User: The target is the lysozyme inhibitor LprI-like N-terminal domain-containing protein from Brucella intermedia.

Target sequence: MLKYIAIALTAMFFSGSASASSECDNAQDQATMNKCAGQGFQKADKKLNSLYQQLERRLAGNDAKKLLTISQRAWIKFRDAECEFSSSGTEGGTVQPMVYAMCRERLTADRSKQLSEHLKCEEGDLSCPQLSSD

Starting binder: GIDIREVIPAFRELTEELKAKMERFGIDEDTSAFDTAAEYLEDNADELQEKLDDGTLLEAVDQRLQDAGYEDMEIRDYTVNALDEAIEEVAAAQ

Predicted starting complex, target first:
């Protein structure tokens, strides 16, 4: 747990200053690193929301839309429980919000990939939800 | 069946616990959605009892939050998950 935090902090610190967000490129204190990790999660969350809305619109029937909703609600519970578990070595420390946010960002990006695969489903593919076009 | 007037205080307790967890983990979500949902349940309890009985309550609350401008799916899902948990807690206590 701490090993990955140190790697992430080092990577942010050594990345240089070419990015549009100099505060996060030059983060040297834990509060700023926590804030920047939260911003990374928020970016991933916005992408997931967009993909979810696209998939919901494309699904052929109300039953599939309801199953998507149920699946997403269950996934959020899993994501947060897993990240609480995986960050448990930092409990009580000021680094915990950063590690937690980085975990949530990674799992959210993974979920976006899963939803993107559903958007690529072809008609008749039995391993996929059925999509409709406008 | 499950009485929505028992669900509402359970929901409010769970959302207070969730707010505390969100603060501990640095989760920055618009938790005013919890109050909006609770007020909707309180103000419309008789009508929403019918939706609890027919299994459509969670979707009604999700729609109410969308209508109130909570476009972020994350906070709506937190809210609906807390309501679903409150329903389960009341059911288990019977």
């Amino acid at each position: 747990m701490l090993k990955y935090i140190a790697i992430a902090l080092t990577a942010m610190f050594f990345s240089g200053s070419a990015s549009a967000s100099s505060e996060c490129d030059n983060a040297q204190d834990q509060a700023t690193m926590n804030k920047c990790a939260g911003q990374g999660f928020q970016k991933a969350d916005k992408k997931l929301n967009s993909l979810y809305q696209q998939l919901e619109r494309r699904l052929a029937g109300n039953d599939a839309k309801k199953l998507l909703t149920i699946s997403q609600r269950a996934w959020i519970k899993f994501r947060d429980a897993e990240c609480e578990f995986s960050s448990s070595g930092t409990e009580g420390g000021t680094v915990q919000p950063m590690v937690y946010a980085m975990c949530r960002e990674r799992l959210t990006a993974d979920r976006s990939k899963q939803l993107s695969e559903h958007l690529k489903c072809e008609e008749g593919d039995l391993s996929c939800p059925q999509l409709s076009s406008d | 069946g499950i009485d929505i007037r028992e669900v509402i205080p359970a929901f409010r307790e769970l959302t207070e616990e969730l707010k505390a967890k969100m603060e501990r983990f640095g989760i920055d979500e618009d938790t005013s959605a919890f109050d909006t949902a609770a007020e909707y349940l309180e103000d419309n309890a008789d009508e929403l009892q019918e939706k609890l009985d027919d299994g459509t309550l969670l979707e009604a609350v999700d729609q109410r939050l969308q209508d109130a401008g909570y476009e972020d799916m994350e906070i709506r899902d937190y809210t609906v998950n807390a309501l679903d948990e409150a329903i389960e807690e009341v059911a288990a206590a019977q």

Every structure and outcome here reflects a computed view of the interface rather than a lab measurement.

Tell me if F25L in the binder compromises binding.

Reply: Yes, predicted binding is severely compromised, so the starting binder remains the template. Phe25, in the binder's first helix, rests against the target's Glu84, Gln96 and Tyr100. Leucine keeps Gln96 and Tyr100 but loses Glu84, while elsewhere binder Asp84 gains a salt bridge to target Lys77. This template may depend on the ring's broader coverage, though the modest contact changes hardly explain so large a drop.

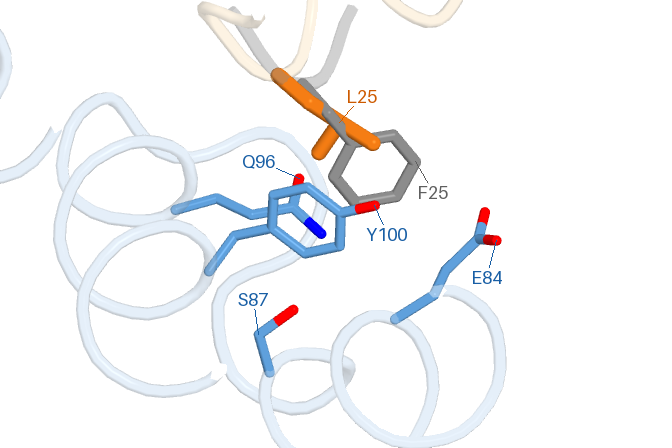
F25L, with the old side chain in gray, the new one in orange, and target residues Glu84, Ser87, Gln96 and Tyr100 in blue. Only one of the repeated predictions is pictured each time, with dashes for its possible hydrogen bonds; the description keeps to bonds found in a majority of the models.

User: Is E59D something I'd regret ordering, binding-wise?

Reply: Not really; predicted binding is about the same. Glu59, in the binder's third helix, forms a salt bridge with target Arg73, and the shorter aspartate preserves it. Binder Asp77 loses its packing and salt bridge with that arginine, at no evident cost. Charge seems to matter more than length at position 59. The template keeps glutamate.

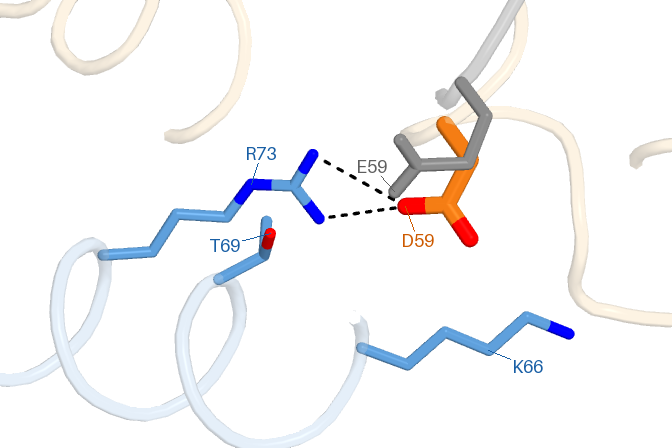
E59D beside target Lys66, Thr69 and Arg73.

User: Is K21Y tolerated without loss of affinity?

Reply: No, predicted affinity falls sharply. Lys21, in the binder's first helix, pairs with the negative charge of target Glu84. Tyrosine puts a bulky, neutral ring in place of that flexible, positive side chain. Losing the salt bridge is a plausible cause, but this design cannot be placed reliably on the target, so its contacts are unknown.

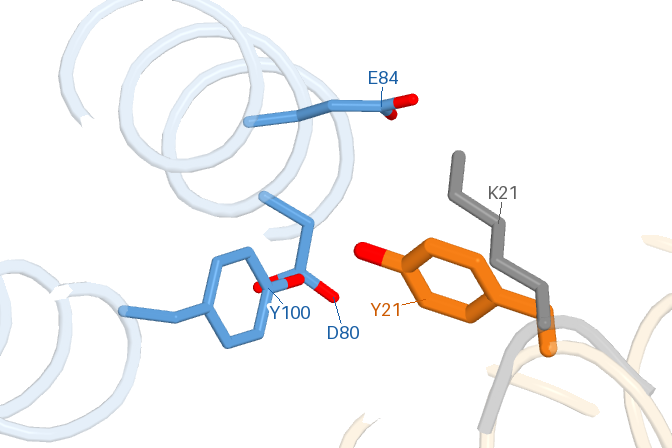
K21Y laid onto the template's pose, with target Asp80, Glu84 and Tyr100.

User: Classify the effect of D72N on binding to the target as increased, decreased, or unchanged.

Reply: Increased, in the prediction. Asp72, in a binder loop, hydrogen-bonds to target Asn49 but sits close to target Asp45, another negative charge. Asparagine only grazes both, and binder Asp77 stops packing against target Arg73. With no new contact to account for it, the gain probably comes from removing repulsion while keeping a similar shape. This design becomes the template.

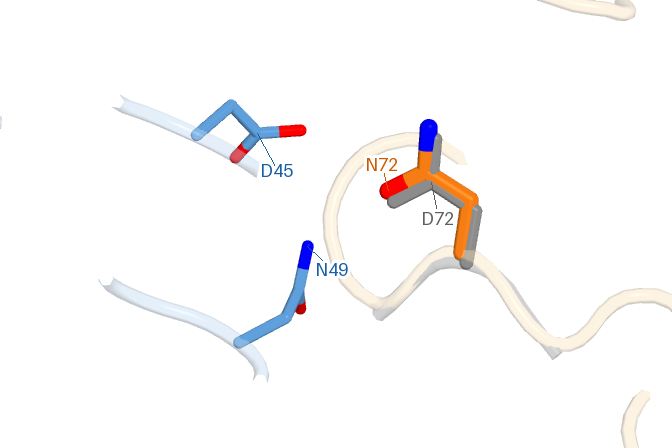
D72N with target Asp45 and Asn49.

User: If D28E were made, would binding to the target suffer?

Reply: No, it is expected to hold steady. Binder Asp28 lies in a loop and only brushes target Gln42. Glutamate carries the same charge a little farther out but makes no firmer contact. The mutation is not kept.

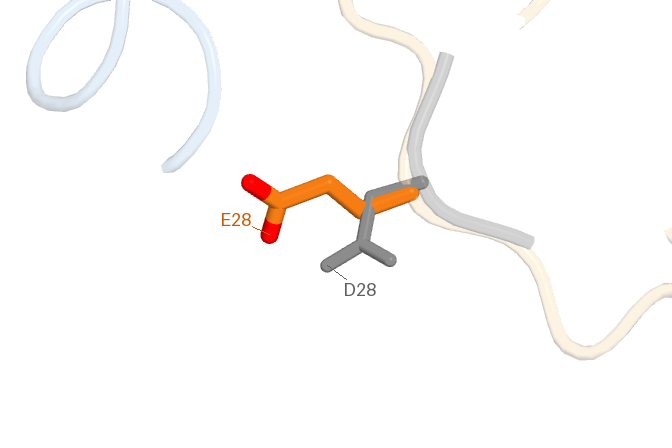
D28E, with no target residue near enough to draw.

User: Tell me if K21Q compromises binding.

Reply: Yes, modelled binding is much weaker. Glutamine is flexible and polar, but it cannot reproduce the salt bridge from binder Lys21 to target Glu84, and no dependable bound arrangement emerges. Since both a slender amide and a bulky ring fare badly, the missing positive charge is the likeliest common cause.

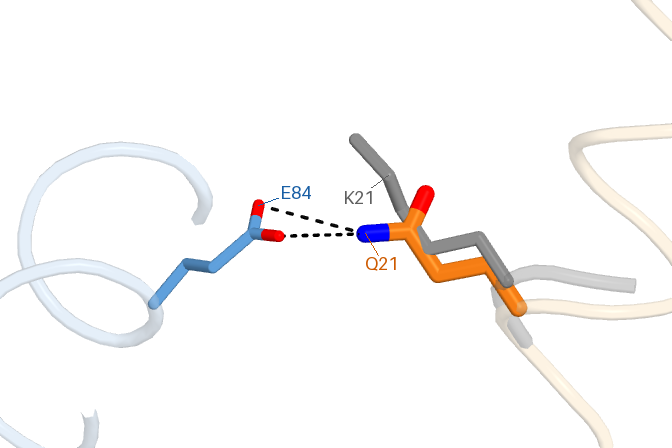
K21Q with target Glu84.

User: Is E59W something I'd regret ordering, binding-wise?

Reply: Probably; predicted binding gets worse. Binder Glu59 gives up its salt bridge to target Arg73, and tryptophan instead lies against the target's Lys66, Thr69 and Ile70. The large ring finds surface to cover, but that apparently does not repay the lost charge pairing.

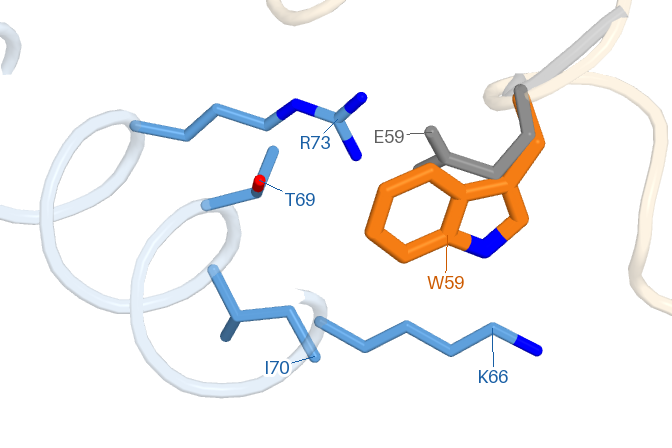
E59W among target Lys66, Thr69, Ile70 and Arg73.

User: Is F25I tolerated without loss of affinity?

Reply: No, computed affinity drops steeply. Binder Phe25 covers the target's Glu84, Gln96 and Tyr100, whereas the isoleucine design has no trustworthy placement from which to read contacts. Isoleucine is hydrophobic too, but it is smaller and branches next to the backbone, a shape that may suit this patch poorly.

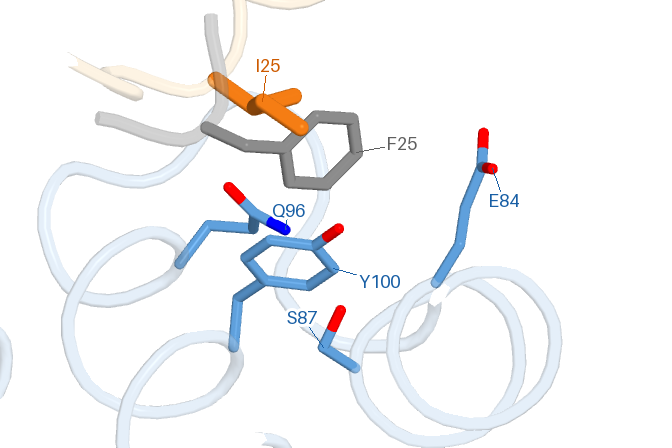
F25I with target Glu84, Ser87, Gln96 and Tyr100.

User: Classify the effect of F25H on binding as increased, decreased, or unchanged.

Reply: Decreased, according to the prediction. Histidine keeps the binder's contact with target Tyr100 and hydrogen-bonds to target Gln96, but loses phenylalanine's packing against both Gln96 and Glu84. A smaller, more polar ring seems an incomplete substitute for a hydrophobic one, even with an added hydrogen bond.

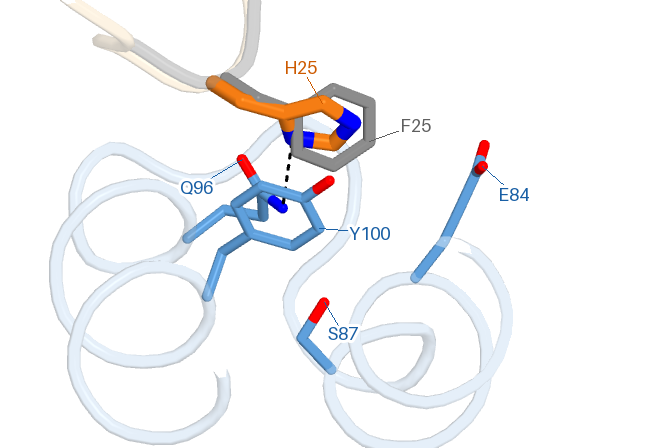
F25H beside target Glu84, Ser87, Gln96 and Tyr100.

User: If E74Y were made, would binding to the target suffer?

Reply: Yes, it is predicted to suffer greatly. Glu74, in the binder's fourth helix, forms salt bridges with target Arg79 and Arg104, although it also lies near the like-charged target Asp45. With tyrosine, the binder's position becomes uncertain. Removing the charge would ease that repulsion, but the arginine pairings are presumably worth much more.

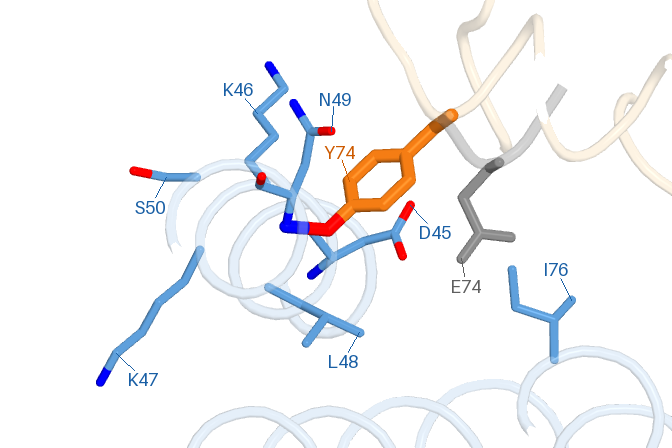
E74Y with nearby target residues including Asp45, Asn49 and Ile76.

User: Tell me if E59Q compromises binding.

Reply: Yes, predicted binding is compromised. Glutamine is nearly the size of binder Glu59, yet it loses the salt bridge to target Arg73 and finds no lasting contact in its place. Aspartate is tolerated here while glutamine and tryptophan are not, which points to the negative charge as the useful feature.

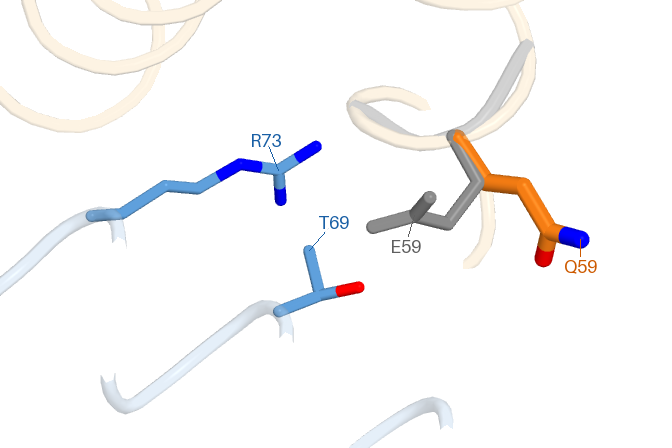
E59Q with target Thr69 and Arg73.

User: Is D28N something I'd regret ordering, binding-wise?

Reply: Not really; modelled binding is essentially unchanged. Like aspartate, asparagine in this binder loop just skims target Gln42. The same swap helps at binder position 72, so neutralizing an acid seems to pay where it faces a like charge, rather than everywhere. The template still carries only D72N.

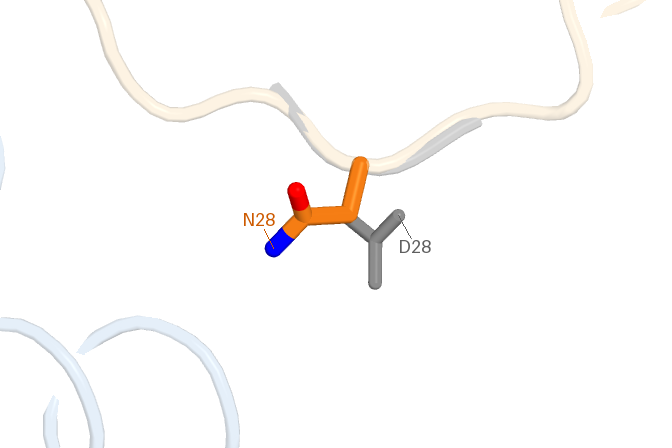
D28N, with no target residue within drawing range.

User: Is E74R tolerated without loss of affinity?

Reply: No, a large loss of affinity is predicted. Arginine reverses the charge that binder Glu74 offers to target Arg79 and Arg104, and the resulting complex is too uncertain to interpret. A positive side chain might in principle suit target Asp45, but this result and the tyrosine one both suggest that the arginines need an acidic partner.

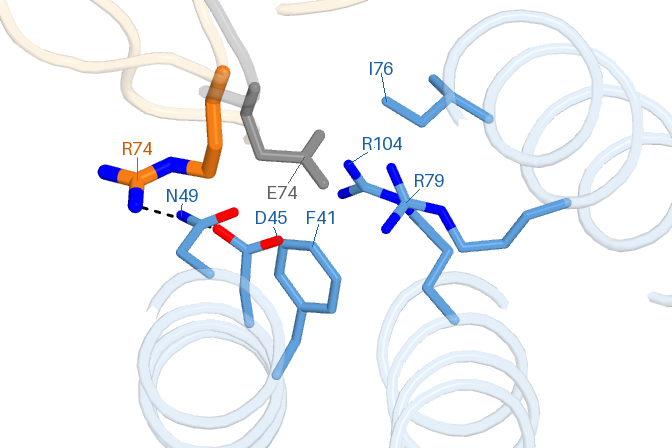
E74R with target residues including Asp45, Arg79 and Arg104.

User: Classify the effect of M73L on binding as increased, decreased, or unchanged.

Reply: Predicted binding is increased. Met73, at the start of the binder's fourth helix, nestles against target Asn49 and Tyr52. Leucine keeps that packing and adds a backbone hydrogen bond with Asn49. Next door, binder Asn72 gains a hydrogen bond to target Asp45, while binder Asp77 loses its salt bridge to target Arg73. The less flexible leucine may seat this end of the helix better. M73L joins D72N in the template.

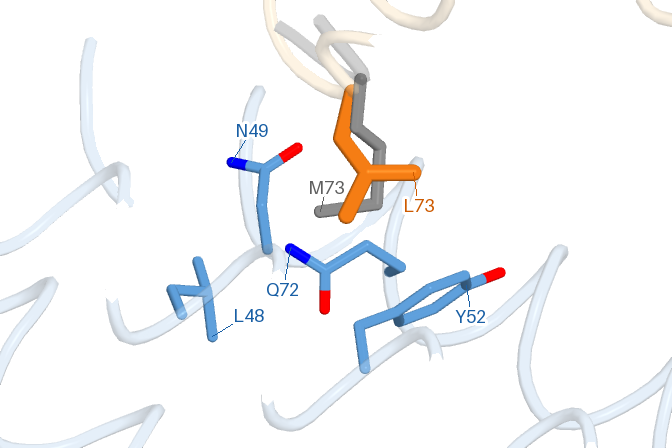
M73L with target Leu48, Asn49, Tyr52 and Gln72.

User: If D77Y were made, would binding to the target suffer?

Reply: No, it is actually expected to improve. In the template, Asp77 on the binder's fourth helix touches target Arg73 and Ile76 without forming a salt bridge. Tyrosine keeps those contacts, extends across the target's Tyr52, Thr69 and Gln72, and hydrogen-bonds to Tyr52. Target Arg73 also gains a hydrogen bond from binder Asn81 and a salt bridge from binder Asp84.

The ring probably fills space that the short acid leaves open, with a hydroxyl that suits the partly polar surroundings. The template now includes D77Y.

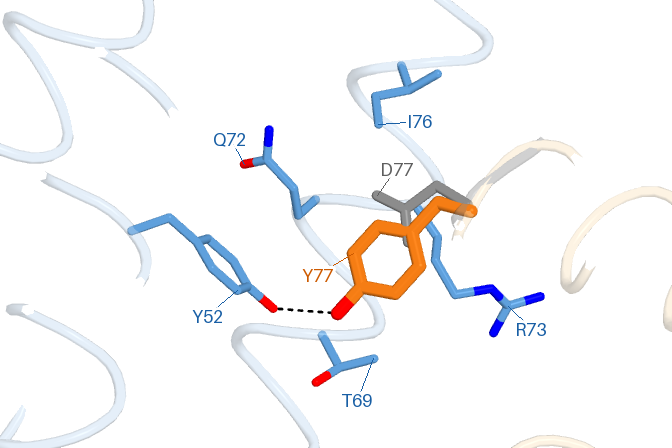
D77Y among target Tyr52, Thr69, Gln72, Arg73 and Ile76.

User: Tell me if F25L compromises binding on this template.

Reply: No, predicted binding is about intact. As before, leucine holds on to target Gln96 and Tyr100 and loses Glu84; binder Tyr77 also stops packing against target Tyr52. Yet the same mutation is very costly in the starting binder. The changes around the fourth helix may make the interface less reliant on Phe25, although the local contacts do not explain the difference. The template retains phenylalanine.

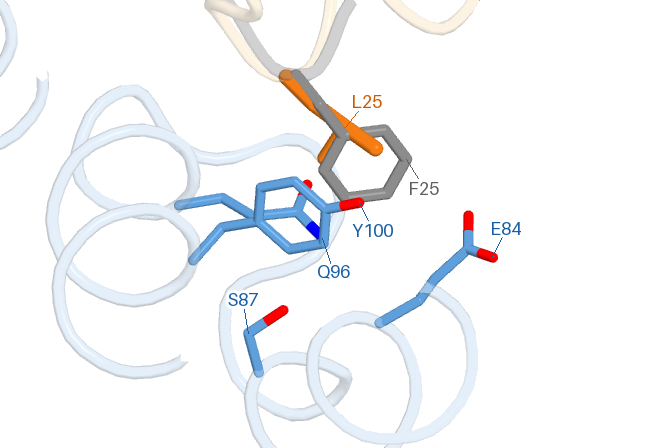
F25L on the updated template, with target Glu84, Ser87, Gln96 and Tyr100.

User: Is P9A something I'd regret ordering, binding-wise?

Reply: Not really; computed binding stays about level. Pro9 sits in the binder's first helix, and neither it nor alanine engages the target consistently. Alanine generally suits a helix better, but no benefit shows at the interface, and the mutation is not carried forward.

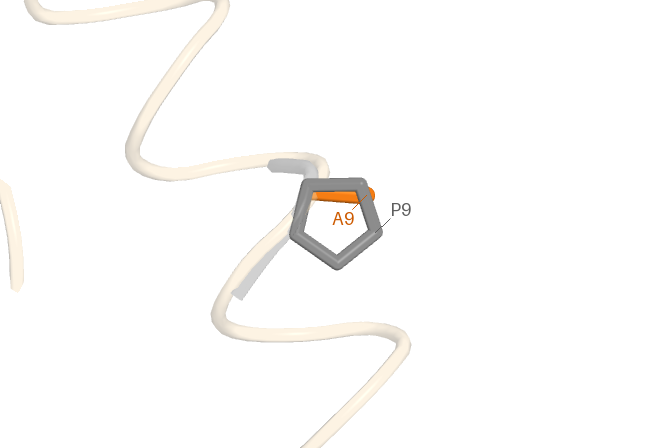
P9A, with no target residue close enough to show.

User: Is F25V tolerated without loss of affinity?

Reply: No, predicted affinity declines, and the template stays as it is. Valine reaches only target Tyr100, giving up phenylalanine's contacts with target Glu84 and Gln96. Binder Glu59, which in this template pairs with target Lys66, loses that salt bridge too. Valine is probably too short to span the patch, even in a template that accepts leucine.

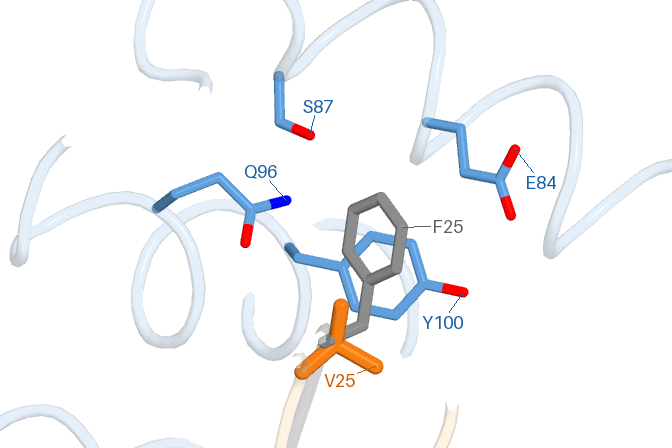
F25V with target Glu84, Ser87, Gln96 and Tyr100.

User: Which design comes out best overall?

Reply: D72N+M73L+D77Y, whose predicted binding is far better than the starting binder's.

Its sequence: GIDIREVIPAFRELTEELKAKMERFGIDEDTSAFDTAAEYLEDNADELQEKLDDGTLLEAVDQRLQDAGYENLEIRYYTVNALDEAIEEVAAAQ

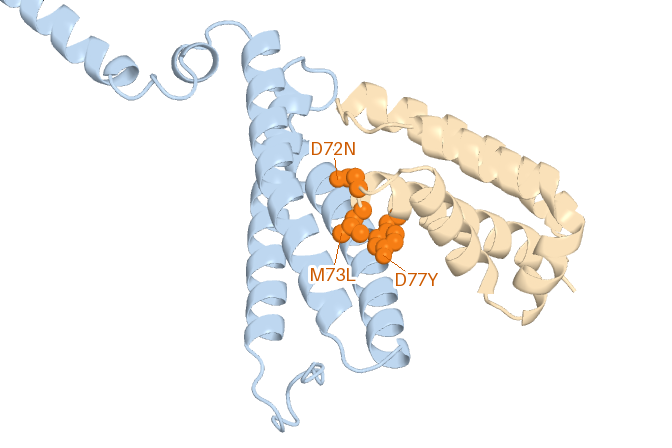
The whole final complex, with the target in pale blue, the binder in pale orange and the side chains of D72N+M73L+D77Y as orange spheres.

User: What does this target want from a binder?

Reply: The predictions favor matched charges at specific binder positions: lysine at 21 for target Glu84, glutamate at 74 for target Arg79 and Arg104, and an acid at 59 for target Arg73 or Lys66. At binder position 72, facing target Asp45, they prefer a neutral amide to an acid.

For packing, they favor leucine at 73 against target Asn49 and Tyr52, and tyrosine at 77 across target Tyr52, Thr69, Gln72, Arg73 and Ile76. Phenylalanine at 25 is the most dependable cover for target Glu84, Gln96 and Tyr100, with leucine tolerated only in the improved template. The binder's Arg24, Ile27, Tyr78, Val80, Asn81 and Asp84 also contact the target in the modelled complex, though no mutation tests their importance. Positions 9 and 28 appear indifferent to the changes tried.

The predictions argue against removing the charge at binder positions 21, 59 or 74, reversing it at 74, or placing isoleucine, valine or histidine at 25. Added aromatic bulk appears to help where it extends packing, provided it does not displace a working salt bridge.